Researcher: The target is the OsmC family protein from Pseudobdellovibrionaceae bacterium, possibly one domain of it.
Target sequence: MKLPLQFQVKCHSQSGIQKVWSIDSYGQQTLCAIPSEFGGPGGGLSPEDLFAQALTNCFIATFKVYAENSKLTFSDVQVDTNLTVNMNDNKKVTMHSCHFDIRLYQTPQPEKAELLIKKSFESGFILNSVKTELSYSLQICE
Starting binder, 79 residues: GKPYRVNVPIVKENGKKKFYTNATPEQKAGYNKVMQEMFEEALGNRKDLKFLYEILEIYADAGSPFAKRLKEKVKKLLQ

The two are predicted to dock like this:
Amino acid sequence: MKLPLQFQVKCHSQSGIQKVWSIDSYGQQTLCAIPSEFGGPGGGLSPEDLFAQALTNCFIATFKVYAENSKLTFSDVQVDTNLTVNMNDNKKVTMHSCHFDIRLYQTPQPEKAELLIKKSFESGFILNSVKTELSYSLQICE
Amino acid sequence: GKPYRVNVPIVKENGKKKFYTNATPEQKAGYNKVMQEMFEEALGNRKDLKFLYEILEIYADAGSPFAKRLKEKVKKLLQ
């Protein structure tokens, strides 16, 4: 992997908390909104939704690379991610904690999967670029 | 494989080591078996040995005596 790498995002918005906006990467647009919990209209992805998606996407990508390199197979991996926004010890609102409920289906090597999932959280770039407390549970399924 | 569940709490500060110390003896034995199998598969492949070394560091730092011993063996092979 040759560094540095650059990833670009483009965005525009009208003024007003009731105005939705869009984010663009390479022509892939995502509708965004301030969530109703913060006084916005909802109906689009919030910054918090996108943050949780980035963490989840990082886990999936990292785990799939590690599984491929270690010859671990499985039919499916599912992740239900729950991000909690809360005050920290300094009374600041933050992306406080994030729990990943992971279900892994039909692997012949479940203990290897446990080791590789642990390594994915230890080594994933986005997962290790946040102050958020991370945790997961893993269910090995048929 | 038959279904089962593992809960692995990971907290970046004080909880980072608890995933191993809270593991049952059966879980620890399973980790050791996999680490040994990965070692045997990695012999003669420097890239696979380096990848295994990183896994062994995680478990050795968390308190696994097995991972600590195997890490030293892998380290010598990488020299």
Every structure and every effect on binding discussed here is computed from structure-based prediction; none has been measured.

Researcher: The first trial is F51Y. F51 sits on the binder's helix 2 and packs on the target's Y66, L116 and K119. What does a tyrosine do there?

Modeller: The replacement is predicted to be damaging. The model of the variant is not confident enough to show where Y51 would rest, so its contacts can't be read. The likely reason is polarity: tyrosine keeps the ring but brings a hydroxyl into a spot where F51 offers only a nonpolar surface. The template stays as it is.

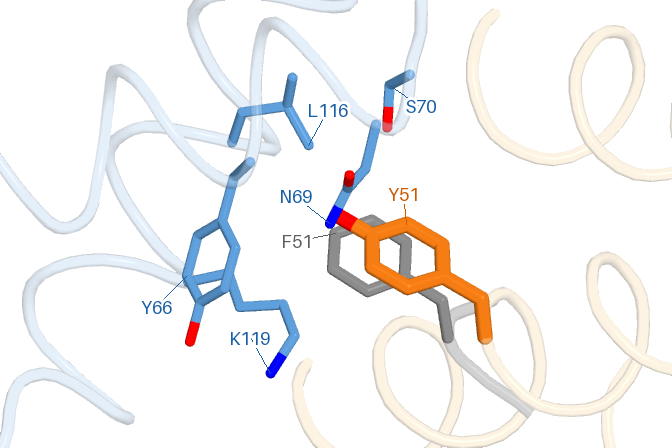
Close-up of F51Y laid onto the earlier design's pose, with the old side chain in gray, the new one in orange and the target's Y66, N69, S70, L116 and K119 in blue. Throughout, dashed lines are the polar contacts of just the one model drawn; some don't hold up in repeat predictions, and the text doesn't count them.

Researcher: Next come four replacements at once, N22D/Y31R/V34A/A62Q. On helix 1, Y31 hydrogen-bonds to the target's E114 and packs on E114 and L115, while V34 packs on E111, K112 and L115. N22, in a loop, and A62, on helix 2, have no steady contact with the target. How does the set fare?

Modeller: As a set, it is predicted to be advantageous, and all four become part of the template. R31 now forms a salt bridge with the target's E114 and still packs on E114 and L115, though it lies near the like-charged K118. Q62 gains a hydrogen bond to K118. A34, being smaller, keeps only E111, and D22 still has no steady contact. The new charge pairing at E114 may well help, but with four replacements made together, none can be given the credit.

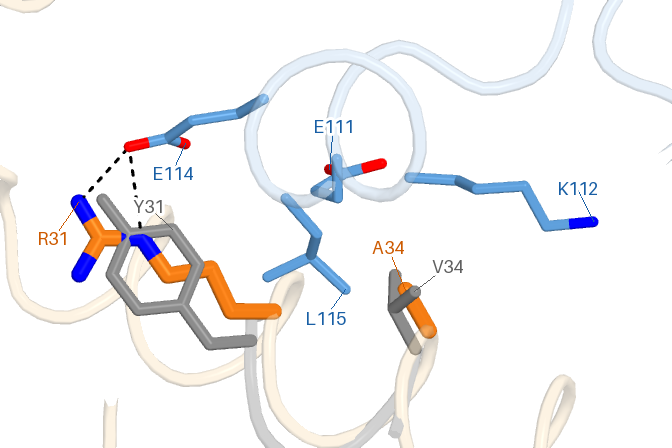
Close-up of Y31R and V34A with the target's E111, K112, E114 and L115.

Researcher: On that new template, the trial is M38D. M38 is on helix 1 and packs on the target's K112. An acid facing a lysine sounds reasonable. Is it?

Modeller: Here it is predicted to be strongly damaging, and the template keeps M38. No trustworthy pose comes out for the variant, so there is no sign that D38 ever pairs with K112. A plausible reason is that a short, charged side chain can't replace the nonpolar surface of methionine. The binder's E41 also already forms a salt bridge with K112 in the starting design.

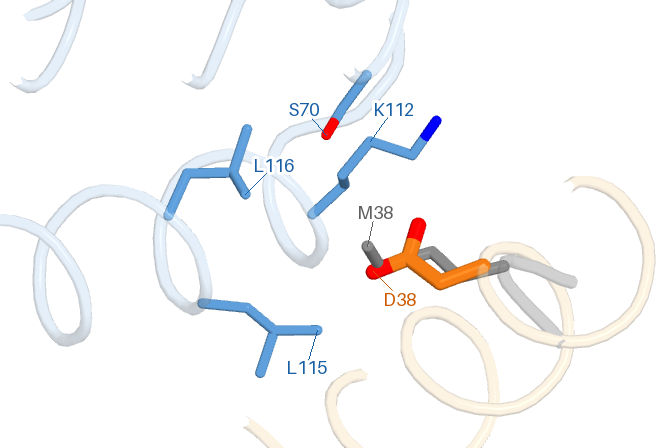
Close-up of M38D laid onto the earlier design's pose, with the target's S70, K112, L115 and L116.

Researcher: Now strand 1, with I10N. I10 packs on the target's F121, L134 and Y136, and its backbone hydrogen-bonds with the backbone of L134. What happens when the side chain turns polar?

Modeller: This replacement is predicted to be damaging, so I10 stays. N10 hydrogen-bonds to the target's E133 and packs on it, but the contacts with F121, L134 and Y136 are gone, along with the backbone pairing. Elsewhere, the binder's Y4 no longer packs on E111, and R5 loses its contacts with Q139. The probable reason is that one polar contact doesn't make up for the nonpolar packing that isoleucine provides.

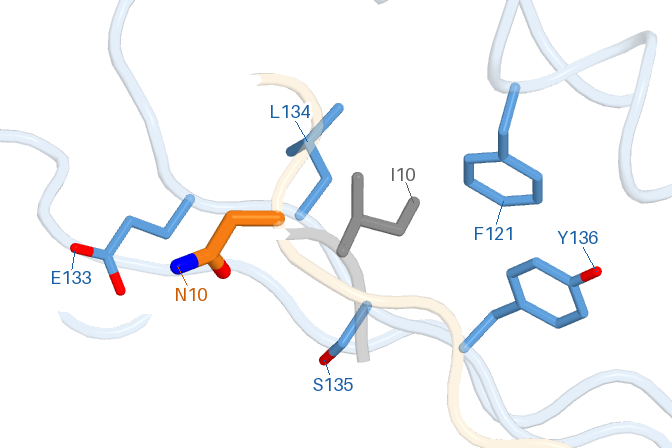
Close-up of I10N with the target's F121, E133, L134, S135 and Y136.

Researcher: The next trial is T21D, on strand 2. T21 only grazes the target's E114 and K118, which carry opposite charges. Which of them matters more to an aspartate?

Modeller: The K118 side seems to. T21D is predicted to be strongly advantageous, and it joins the template. D21 forms a salt bridge with the target's K118, while sitting near E114, whose charge matches its own. Two contacts are lost nearby: R5 no longer packs on Q139, and R31 no longer packs on E114. Since this is a single replacement, the gain belongs to it, and the new salt bridge is the likeliest source.

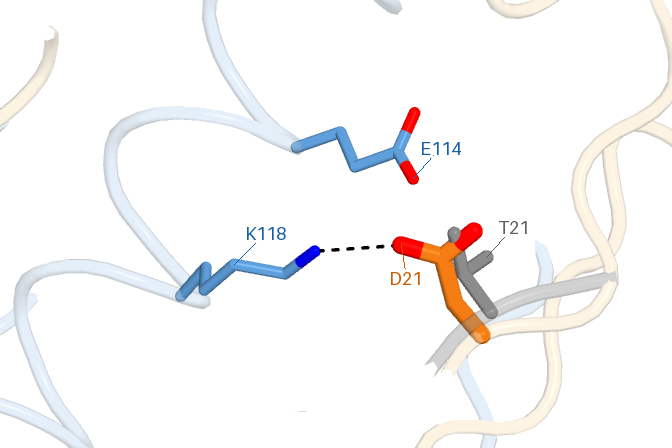
Close-up of T21D with the target's E114 and K118.

Researcher: With D21 in the template, consider K33R on helix 1. K33 has no steady contact with the target. Does a different basic side chain change anything?

Modeller: Very little. K33R is predicted to be tolerated, with binding about the same, and the template keeps its lysine. R33 comes just close enough to brush the target's E111. The positive charge is kept and hardly any contact is added, which fits such a small effect.

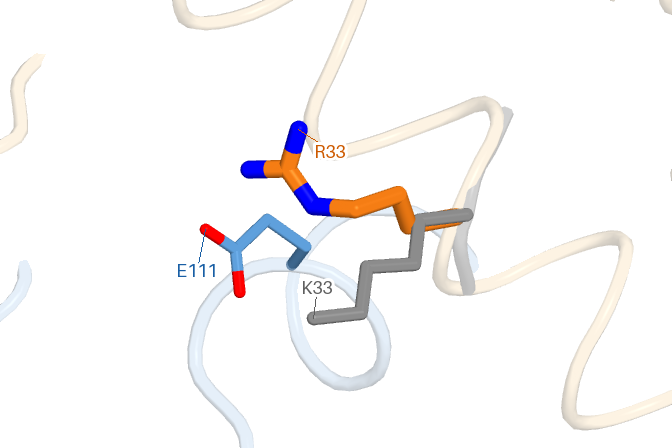
Close-up of K33R with the target's E111.

Researcher: F51Y comes round again, this time on a template carrying five replacements. F51 still packs on the target's Y66, L116 and K119. Does the changed background alter the answer?

Modeller: It doesn't rescue the tyrosine: F51Y is predicted to be strongly damaging, and F51 remains. This time the pose can be read. Y51 still packs on the target's Y66 and L116 but no longer on K119. The ring is still there, so the added polar hydroxyl remains the likely problem.

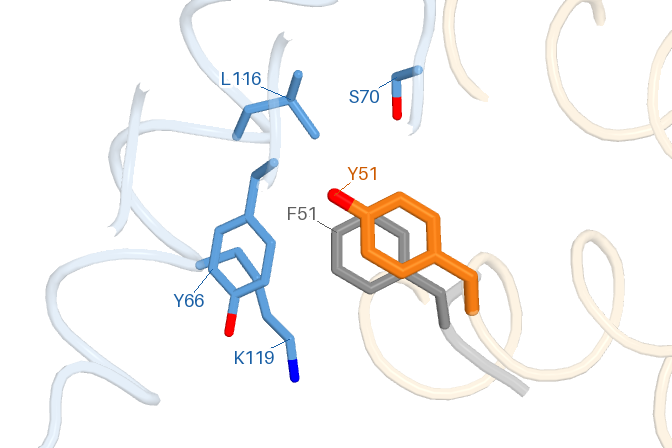
Close-up of F51Y with the target's Y66, S70, L116 and K119.

Researcher: Then try the opposite at the same position, F51M. Methionine is nonpolar but has no ring. Against F51's packing on Y66, L116 and K119, is that enough?

Modeller: Not according to the prediction, which has F51M as damaging; the template is unchanged. M51 packs on the target's Y66 alone, and the contacts with L116 and K119 disappear. Taken with the tyrosine trials, this suggests that the position favors a side chain that is both aromatic and free of polar groups.

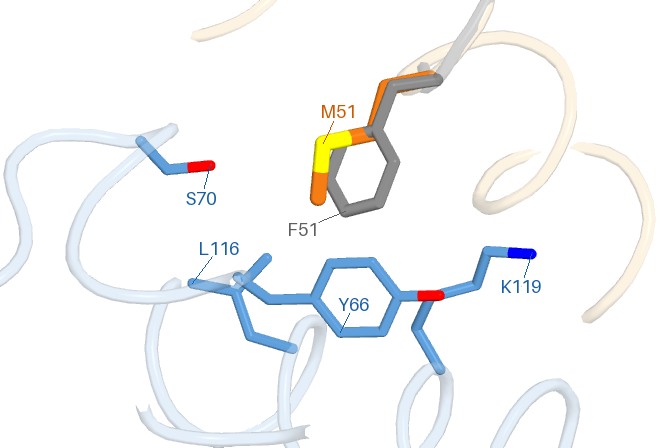
Close-up of F51M with the target's Y66, S70, L116 and K119.

Researcher: Further along helix 2, the trial is I58E. I58 packs on the target's K118, K119 and E122. Could a glutamate make use of the two lysines?

Modeller: It does reach one of them, yet the replacement is predicted to be strongly damaging, and I58 stays. E58 packs on the target's K118 and forms a salt bridge with it, but it also sits near the like-charged E122 and no longer packs on K119. Meanwhile D21 loses its own salt bridge with K118, and R5 loses its hydrogen bond to Q139. One likely reading is that the new charge pair replaces an existing one instead of adding to it, at the cost of nonpolar packing.

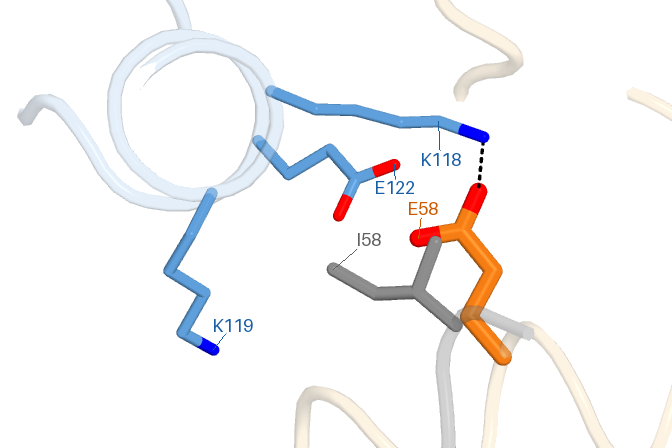
Close-up of I58E with the target's K118, K119 and E122.

Researcher: Now a group of four, G1K/V6K/K17W/F19R. G1, in a loop, has no steady contact. V6, on strand 1, packs on the target's E114 and L138 and pairs backbone to backbone with L138. On strand 2, the side chain of K17 hydrogen-bonds to the backbone of F121 and to N128, and F19 packs on K118, F121 and E122. What does the combination do?

Modeller: Together, these replacements are predicted to be strongly damaging, and none is carried forward. There are gains: K1 packs on the target's E142, K6 forms a salt bridge with E114, R19 forms one with E122, and W17 packs on F121, E122 and N128 while keeping a hydrogen bond to N128. Against that, position 6 loses its backbone pairing with L138, F19's packing is gone, and the binder's V8 loses its backbone pairing with Y136. Disturbed strand pairing and lost nonpolar contact may outweigh the new charge pairs, but the trial can't show which replacement does the harm.

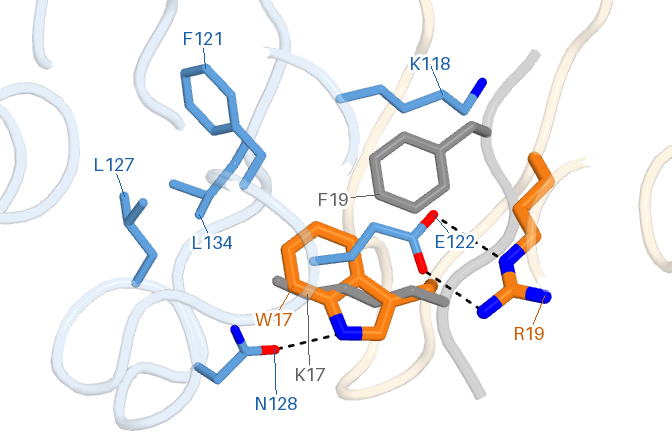
Close-up of K17W and F19R with the target's K118, F121, E122, L127, N128 and L134.

Researcher: Back to single replacements, with R5K on strand 1. R5 hydrogen-bonds to the target's Q139. Is lysine an adequate stand-in?

Modeller: It appears to be. R5K is predicted to be tolerated, with no real change, and the template keeps arginine. K5 lightly touches the target's S137, L138 and Q139 but makes no steady hydrogen bond. The result suggests that the bond to Q139 contributes little, or that keeping the positive charge is enough.

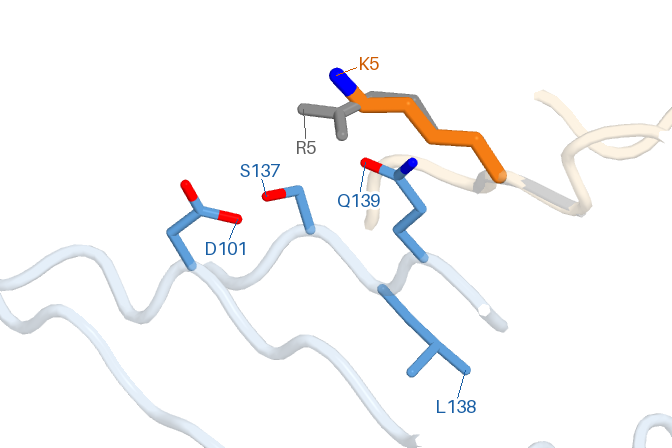
Close-up of R5K with the target's D101, S137, L138 and Q139.

Researcher: Two residues along the same strand, the trial is N7I. N7 makes only light contact with the target's Y136 and S137. Would a larger, nonpolar side chain grip better?

Modeller: The replacement is predicted to be damaging, and N7 is retained. I7 touches the same two residues, Y136 and S137, just as lightly as before. The contacts therefore don't explain the loss. Exchanging a polar side chain for a greasy one beside a serine may be unfavorable, but that is only a tentative reading.

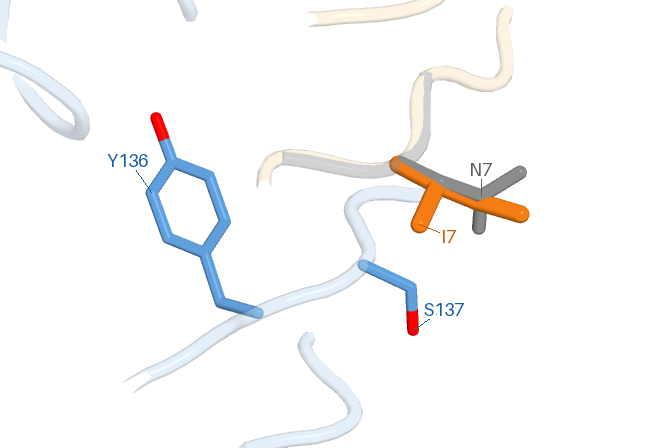
Close-up of N7I with the target's Y136 and S137.

Researcher: Another group follows: V8W/G30P/A34S/Y59L. On strand 1, V8 packs on the target's Y136 and pairs with it backbone to backbone. On helix 1, G30 just grazes E111 and A34 packs on it. Y59, on helix 2, packs on L115 and K118. How does this set do?

Modeller: It is predicted to be strongly damaging, and all four are left out of the template. The model gives no reliable pose, so no new contacts can be described for any of them. Proline is known to fit poorly within helices, and tryptophan is far bulkier than valine, so either could contribute. The trial doesn't separate them.

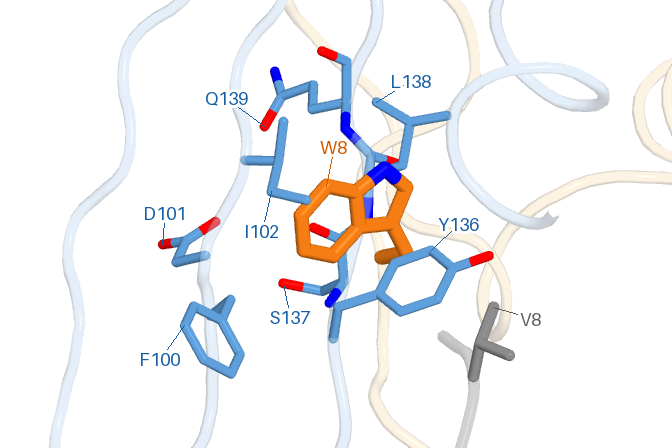
Close-up of V8W laid onto the earlier design's pose, with the target's F100, D101, I102, Y136, S137, L138 and Q139.

Researcher: Staying on strand 1, the next trial is P9Y. P9 makes only slight contact with the target's L134 and S135. What does a large aromatic side chain do in its place?

Modeller: P9Y is predicted to be advantageous, and Y9 enters the template. It packs on the target's S135. Its neighbors shift too: N7 gains a hydrogen bond to S137 and V8 now packs on K118, though I10 no longer packs on Y136. The larger side chain probably helps by covering more of the target's surface, and the neighbors' new contacts may add to that.

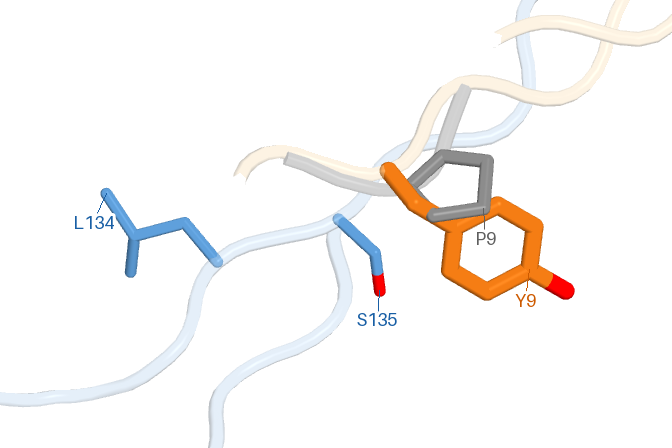
Close-up of P9Y with the target's L134 and S135.

Researcher: K33R deserves a second look now that Y9 is present. K33 still has no steady contact with the target. Is arginine any more useful on this template?

Modeller: The answer holds: K33R is predicted to be tolerated, about level with the template, which keeps K33. R33 again does no more than skim the target's E111, and A34 picks up packing on K112. One basic residue has replaced another at the margin of the interface, so a negligible effect is unsurprising.

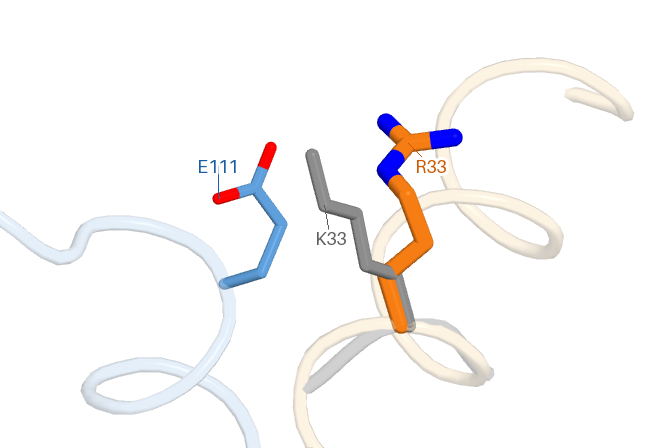
Close-up of K33R with the target's E111.

Researcher: And K50Q, at the start of helix 2? K50 has no steady contact with the target either, but this replacement removes a charge.

Modeller: Removing it seems to matter little. K50Q is predicted to be tolerated, with binding much the same, and the template is unchanged. Q50 has no steady contact with the target, just like the lysine before it, which is the simplest explanation.

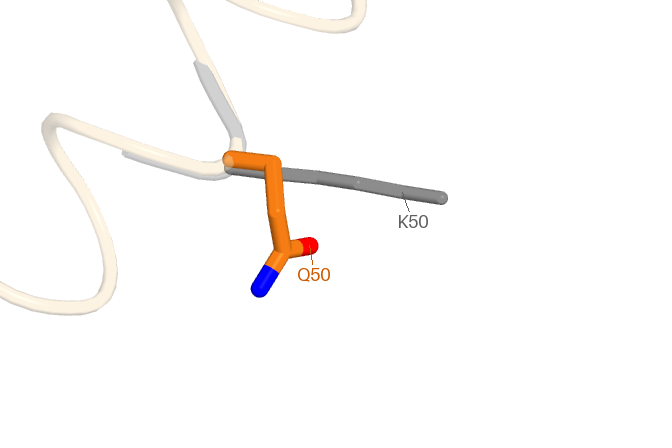
Close-up of K50Q, where no target residue is close enough to be drawn.

Researcher: Which design stands as the best, then, and what does it carry?

Modeller: It is the template with P9Y, T21D and the group N22D/Y31R/V34A/A62Q. Its interface is modelled with confidence, and its binding is predicted to be far better than that of the starting design.
Best design: GKPYRVNVYIVKENGKKKFYDDATPEQKAGRNKAMQEMFEEALGNRKDLKFLYEILEIYADQGSPFAKRLKEKVKKLLQ

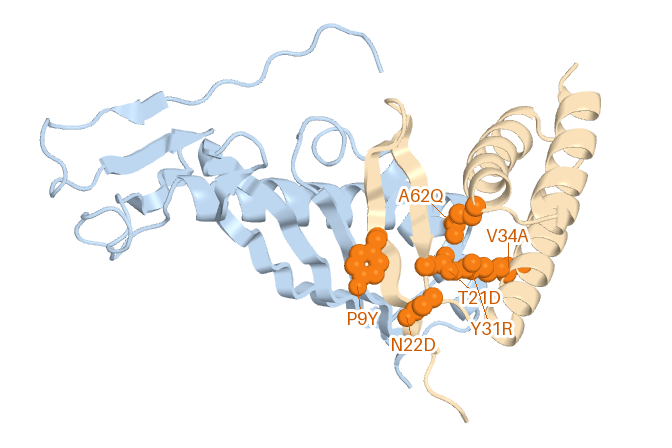
The whole final complex, with the target in pale blue, the binder in pale orange and the side chains that differ from the start as orange spheres.

Researcher: What does this target want from a binder?

Modeller: The predictions favor a nonpolar core with charges placed around it. On helix 2, position 51 calls for phenylalanine against the target's Y66, L116 and K119; neither tyrosine nor methionine replaces it. Position 58 needs a nonpolar side chain such as isoleucine, and position 38 on helix 1 does better with methionine than with aspartate. On strand 1, position 10 also favors a nonpolar residue, next to F121 and L134.

Researcher: And where do charges belong?

Modeller: Where they add a partner without costing packing. D21 is the clearest case, since it pairs with the target's K118 from a position that had made little contact. I58E and M38D warn against assuming that an acid near a lysine must help. R31 pairs with E114 and Q62 bonds to K118, but they arrived together, so their separate worth is unknown.

Researcher: What about the rest of strand 1, and the positions that hardly matter?

Modeller: The strand pairs along its backbone with the target's L134, Y136, L138 and I140, and it seems wise to preserve that. Position 9 benefits from a tyrosine, position 7 favors asparagine over isoleucine, and position 5 accepts either arginine or lysine. V6, K17, F19, V8 and Y59 all touch the target, but they were replaced only in damaging groups, so keeping them is the cautious choice, not a proven need. Positions 33 and 50 make little or no contact and accept the changes tried, which leaves them free for other design goals.